The starting design was an antibody Fv modeled against a bacterial plasmid stabilization system protein, where it sat across a mostly helical surface and reached onto the neighboring strands. Every structure and outcome here was computed, and none was tested at the bench.

Target sequence: MAYRIKKRPQVIRDLIELATYIAENNLEASEQFLRAAEETFQQLAKLPMMGKICQFKNPLLTNIRQQAVKGFRRYLIFYRLSESEIEIVRVLHGSRDLEAILENDLTEDENELS

Starting design: VH: QVQLQESGPGLVKPSETLSLTCTVSGFSVRGNILHWVRQAPGKGLEWLGVIALGDLKYYNTPFTSRLTISVDTSKNQFSLKLSSVTAADTAVYYCARTKKDYFDHWGQGTLVTVSS VL: EIVLTQSPDFQSVTPKEKVTITCRASQSIGSKLHWYQQKPDQSPKLLIKIASTLESGIPSRFSGSGSGTDFTLTINSLEAEDAATYYCQQRYVIPLTFGQGTKLEIK

Numbering is sequential along each chain. Binder residues carry a VH or VL label, and all other residues belong to the target.

VH supplied much of the hydrophobic contact: VH Ile33, Val50, Ala52, Leu53, Leu56 and Tyr58 covered the target's Ile12, Leu15 and Ile16, while VH Asp101 paired with target Arg13. CDR-L3 lay against target Lys6, Lys7, Pro9, Ile12 and Glu87. VL Lys32, Ile50, Thr53 and Arg91 met a largely acidic helix near the target's C-terminus, at Asp109, Glu112 and Leu113. This design was the first reference, the best design so far, on which each variant was built and against which it was judged.

VL I94D, in CDR-L3, was predicted to make binding weaker. The isoleucine had rested against Pro9 and Ile12 while its backbone hydrogen-bonded to that of Lys7. With aspartate, the complex could not be placed reliably. A charge pressed against two nonpolar side chains probably gives up water and gets little in return.

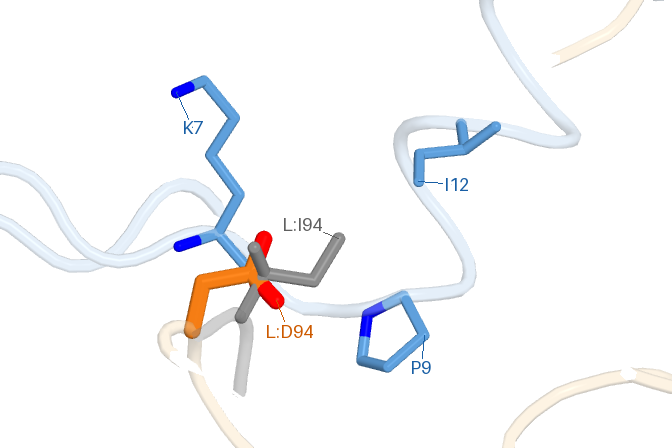
VL I94D is overlaid on the reference pose, with the old side chain gray, the new one orange, and target Lys7, Pro9 and Ile12 blue. Each close-up shows one of several predicted models, with close polar atoms joined by dashes; the text follows the consensus of the predictions, so the two can differ.

VL K32L, in CDR-L1, seemed to leave predicted affinity lower. The lysine had formed a salt bridge with Asp109, and the variant had no dependable binding geometry. Leucine cannot pair with a carboxylate, which suggested that the positive charge mattered here.

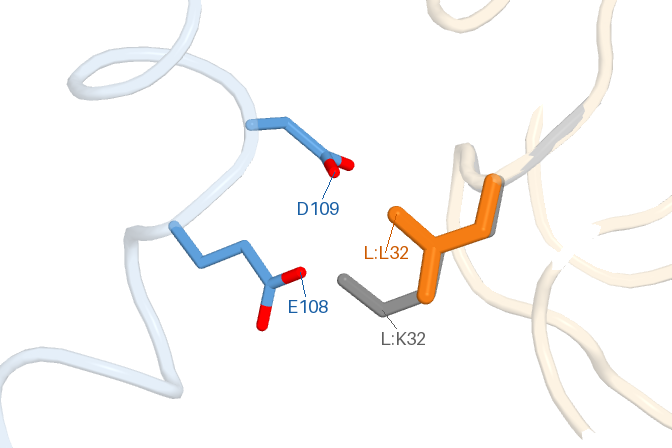
VL K32L is overlaid on the reference pose beside target Glu108 and Asp109.

The modeling suggested that VL I94L loosened binding. Where isoleucine had contacted Lys7, Pro9 and Ile12, its isomer gave no trustworthy arrangement. Leucine is similarly hydrophobic but branches one carbon farther out, so this site appeared sensitive to shape.

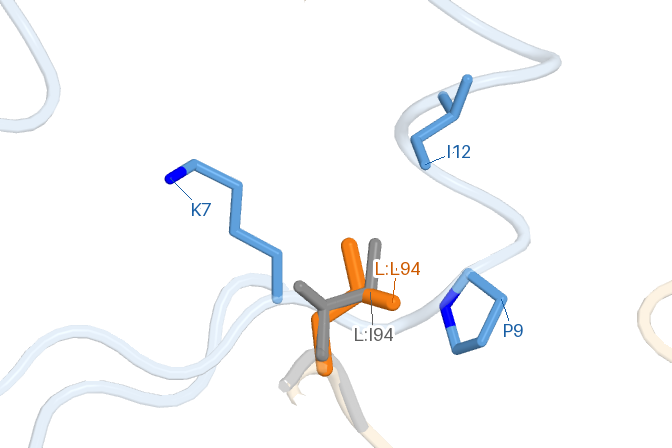
VL I94L is shown with target Lys7, Pro9 and Ile12.

Next to the reference, the VH D101Y variant was predicted to bind worse. This CDR-H3 aspartate had touched Pro9 and formed a salt bridge with Arg13. The variant's placement was uncertain, and since tyrosine both removes the charge and adds a large ring, either change could have been responsible.

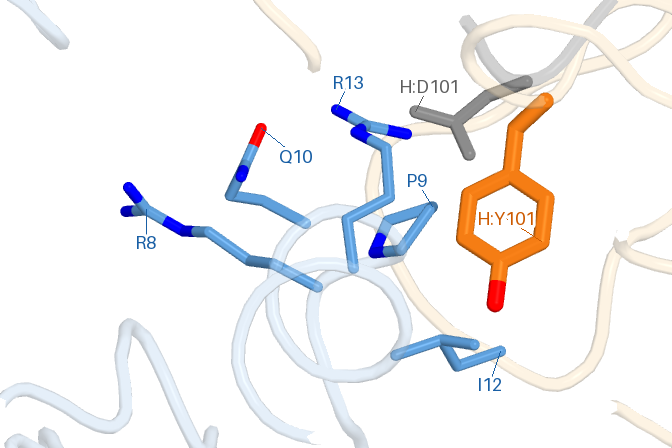
VH D101Y is overlaid on the reference pose among target Arg8, Pro9, Gln10, Ile12 and Arg13.

By prediction, VL I94F made binding weaker. No convincing complex emerged to replace isoleucine's contacts with Lys7, Pro9 and Ile12. Phenylalanine offers more nonpolar surface, but a broad, rigid ring may not fit where a compact branched side chain did.

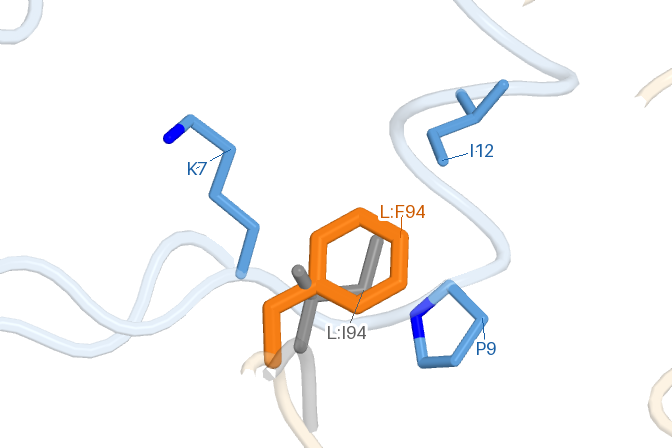
VL I94F is overlaid on the reference pose with target Lys7, Pro9 and Ile12.

VL I50H, in CDR-L2, appeared to lower the computed affinity. Isoleucine had lain against Asp109, and the histidine variant could not be docked with confidence. Histidine is mostly uncharged at neutral pH, so it may have sacrificed that fit without gaining an ion pair.

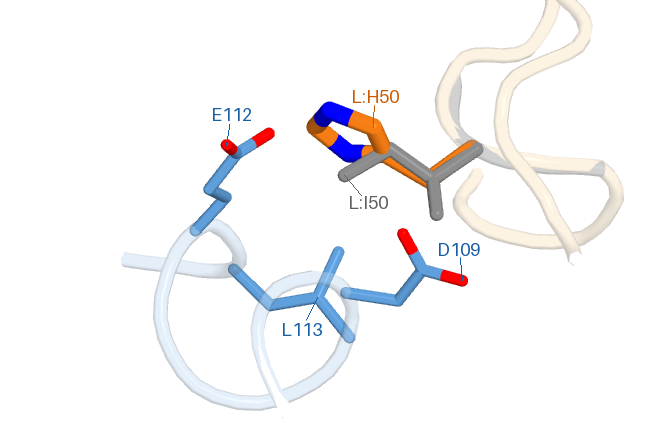
VL I50H is overlaid on the reference pose near target Asp109, Glu112 and Leu113.

The modeled complex suggested that VL V93F, in CDR-L3, tightened binding, and this variant became the reference. Valine had touched Lys6, Lys7 and Glu87, whereas phenylalanine touched Lys6, Arg8 and Glu87. An aromatic ring can lie along the long stems of lysine and arginine. That packing apparently outweighed the losses nearby: VL Gln27 gave up its hydrogen bond to Lys6, and VL Tyr92 lost both its hydrogen bond and its packing with Glu87.

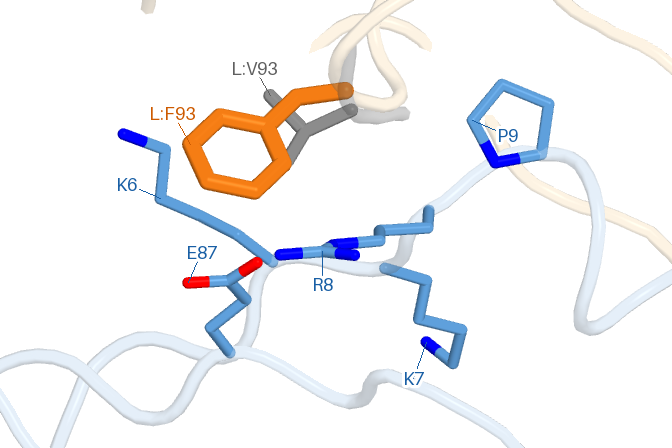
VL V93F is shown with target Lys6, Lys7, Arg8, Pro9 and Glu87.

Against the new reference, the VH L53I variant was predicted to bind far worse. This CDR-H2 leucine had leaned on Ile16, and the mutation left the binding mode unresolved. Moving the branch next to the backbone may have crowded the loop or spoiled its fit against the helix.

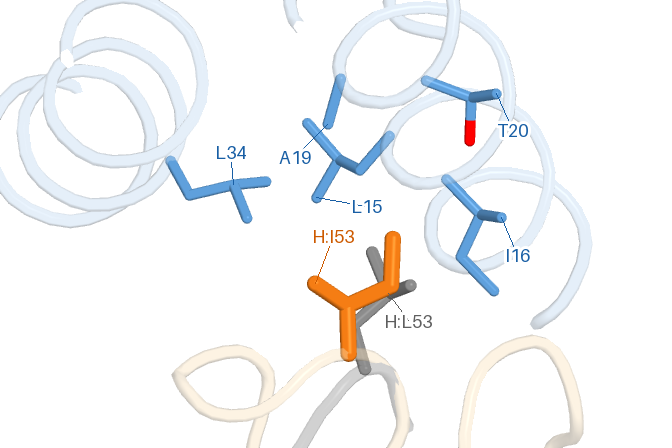
VH L53I is shown with target Leu15, Ile16, Ala19, Thr20 and Leu34.

VH Y58K, also in CDR-H2, was predicted to make binding much weaker. Tyrosine had packed against Lys7 and Ile12, while the lysine variant found no reliable position. Losing the ring and putting a positive charge near Lys7 were both plausible costs.

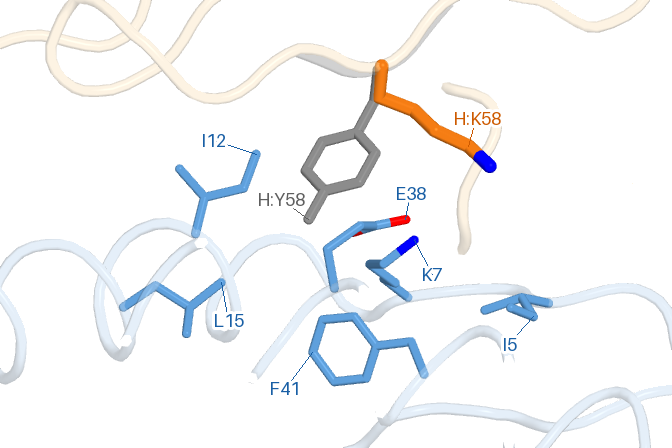
VH Y58K is overlaid on the reference pose with target Ile5, Lys7, Ile12, Leu15, Glu38 and Phe41.

VH K99S, in CDR-H3, seemed to leave predicted affinity far lower. The lysine had made no consistent contact with the target, yet without it the complex became uncertain. The contacts did not explain this, though a role in loop shape or overall charge was possible.

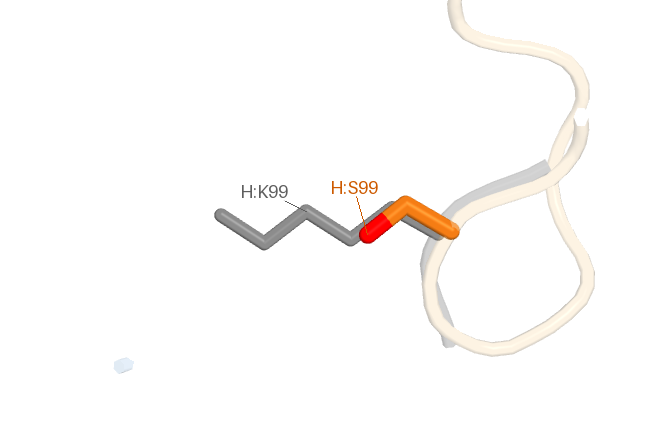
VH K99S is shown with no target residue close enough to draw.

The modeled complex suggested that VL Q27P, in CDR-L1, left binding about the same. Glutamine had already lost its hold on Lys6, and proline made no lasting contact either. A salt bridge appeared between VL Lys32 and Glu108 without a clear net benefit, and the mutation was not kept.

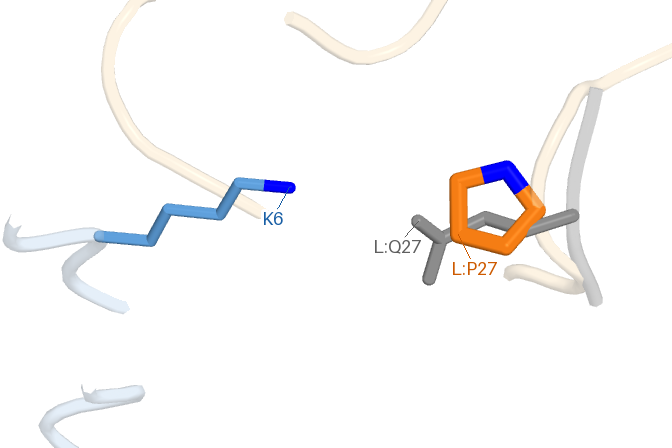
VL Q27P is shown with target Lys6.

Compared with the reference, the VH V50L variant was computed to bind far worse. This CDR-H2 valine had sat against Ile12, and leucine yielded no credible docking. Several binder side chains converged on Ile12, so there may have been no room for an extra carbon.

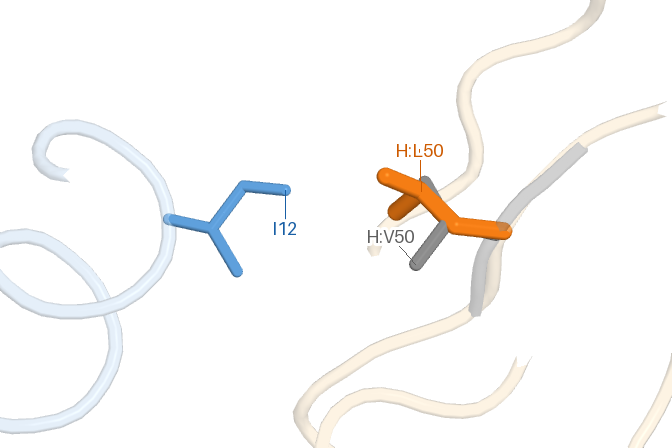
VH V50L is overlaid on the reference pose beside target Ile12.

VH G54K, in CDR-H2, was predicted to make binding much stronger, and it joined VL V93F in the reference. Neither the glycine nor the new lysine held a steady contact with the target, but the neighbors changed. VH Leu53 and VH Asp55 gained packing against Leu34, with the aspartate also coming close to the like-charged Glu31. Meanwhile VH Val50 lost its packing against Ile12, as did VL Lys32 against Asp109. The benefit may have been indirect, with the replacement of flexible glycine favoring a loop shape that reached Leu34.

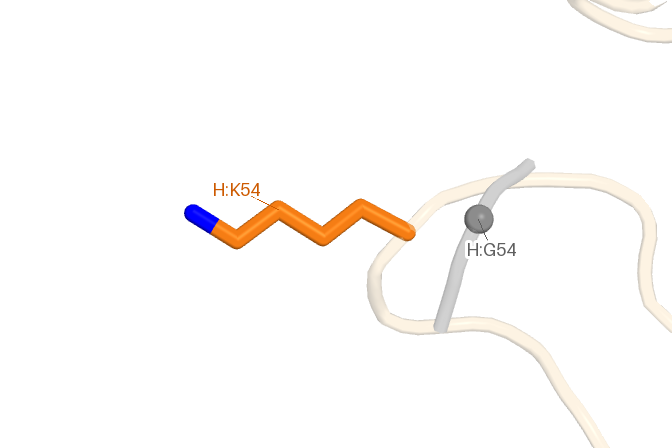
VH G54K is shown with no target residue near enough to include.

VL K49I, in the framework, appeared to leave computed affinity about where it was. Neither side chain engaged the target consistently, which fitted the neutral result, and the reference kept its lysine.

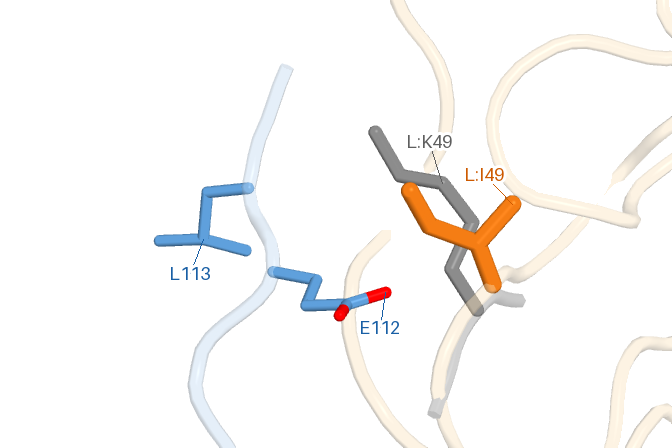
VL K49I is shown with target Glu112 and Leu113.

The modeling suggested that VL K32D greatly loosened binding. Lysine had paired with Asp109, and reversing its charge left no well-defined complex. Repulsion from the acidic helix was a likely contributor. Together with the leucine variant, this pointed to a need for positive charge here.

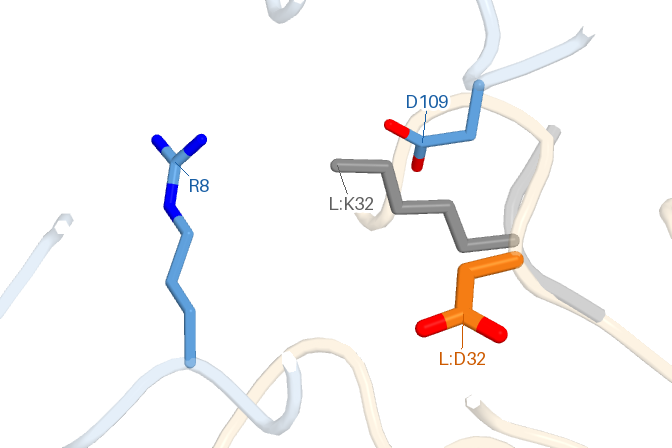
VL K32D is overlaid on the reference pose with target Arg8 and Asp109.

Next to the reference, the VH A52W variant was predicted to bind far worse. Alanine's methyl group had tucked against Ile16, and the tryptophan variant could not be positioned with any certainty. The indole was probably too bulky for CDR-H2 to stay close to the helix.

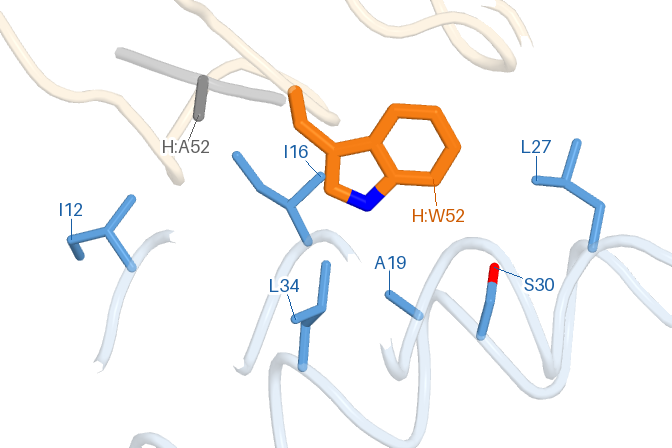
VH A52W is shown with target Ile12, Ile16, Ala19, Leu27, Ser30 and Leu34.

By prediction, VL R91K, in CDR-L3, made binding stronger, and it was carried forward. Arginine had bridged to both Asp109 and Glu112 in the reference, while lysine kept only Glu112. Elsewhere, VH Lys54 gained a salt bridge with Glu31, and VL Tyr92 gained a hydrogen bond and packing with Arg8. The smaller cation may have let the Fv settle differently, trading a local ion pair for contacts on both chains.

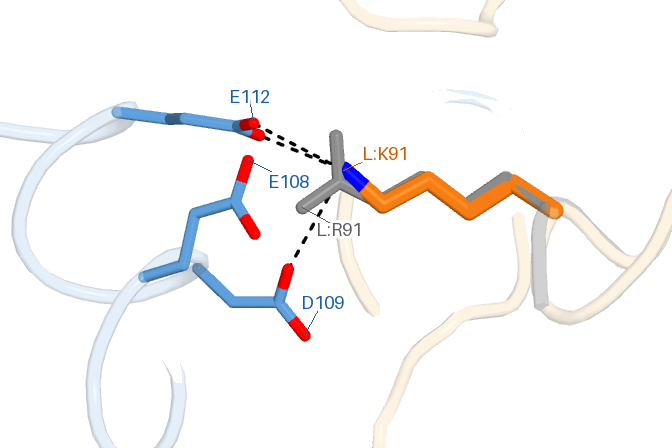
VL R91K is shown with target Glu108, Asp109 and Glu112.

VL I94M seemed to leave predicted affinity far lower and was not kept. Methionine preserved the backbone hydrogen bond with Lys7 and the packing against Pro9 and Ile12, and even added packing against Lys7. However, VH Lys54 lost its salt bridge with Glu31, and the hydrogen bonds from VH Tyr58 to Glu38 and from VL Tyr92 to Arg8 disappeared. The longer side chain may have shifted the seating of the whole Fv, consistent with isoleucine's shape mattering in every comparison at this position.

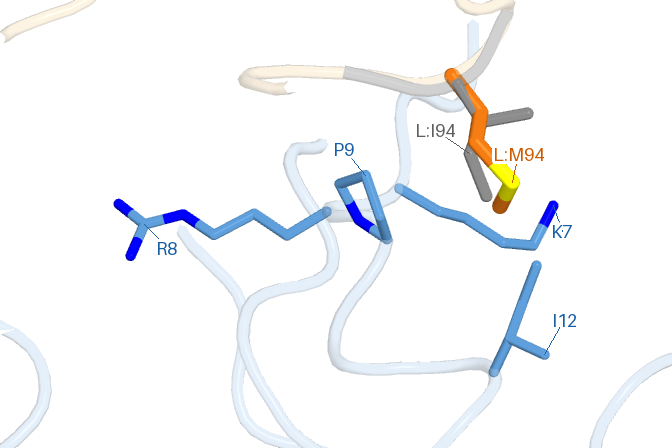
VL I94M is shown with target Lys7, Arg8, Pro9 and Ile12.

The best design overall combined VH G54K with VL R91K/V93F. It had a confidently modeled interface and was predicted to bind far better than the start.

Final design: VH: QVQLQESGPGLVKPSETLSLTCTVSGFSVRGNILHWVRQAPGKGLEWLGVIALKDLKYYNTPFTSRLTISVDTSKNQFSLKLSSVTAADTAVYYCARTKKDYFDHWGQGTLVTVSS VL: EIVLTQSPDFQSVTPKEKVTITCRASQSIGSKLHWYQQKPDQSPKLLIKIASTLESGIPSRFSGSGSGTDFTLTINSLEAEDAATYYCQQKYFIPLTFGQGTKLEIK

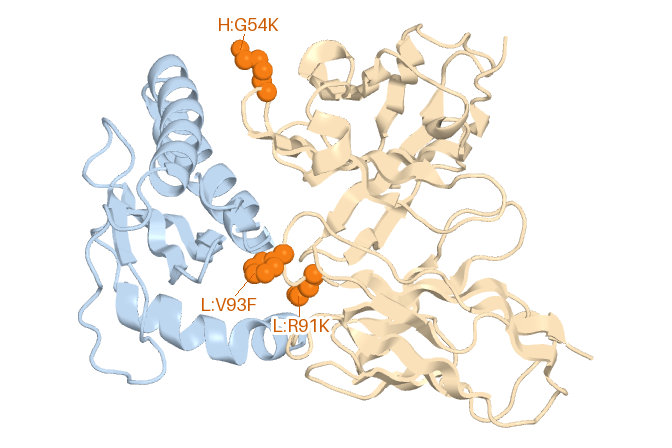
The whole final complex is shown with the target pale blue, the binder pale orange, and the side chains changed by VH G54K and VL R91K/V93F as orange spheres.

For this target, the predictions favored a closely fitted nonpolar center over Pro9, Ile12, Leu15, Ile16 and Leu34. That meant beta-branched isoleucine at VL 94, with its backbone bonded to target Lys7, small side chains at VH Val50 and Ala52, leucine at VH 53 and the ring of VH Tyr58. VH Ile33 and Leu56 also lined this patch but were never varied. Beside it, an aromatic at VL 93 suited target Lys6 and Arg8, and isoleucine at VL 50 suited target Asp109 and Leu113.

Around that center, the predictions favored complementary charges: VL Lys32 for Asp109, VL Lys91 for Glu112, VH Asp101 for Arg13, and VH Lys54 near Glu31, although its benefit appeared before that salt bridge did. They also favored keeping VH Lys99 despite its lack of steady contact. They argued against removing or reversing the paired charges, putting charge into the nonpolar center, enlarging its small residues, and treating similar hydrophobic side chains as interchangeable.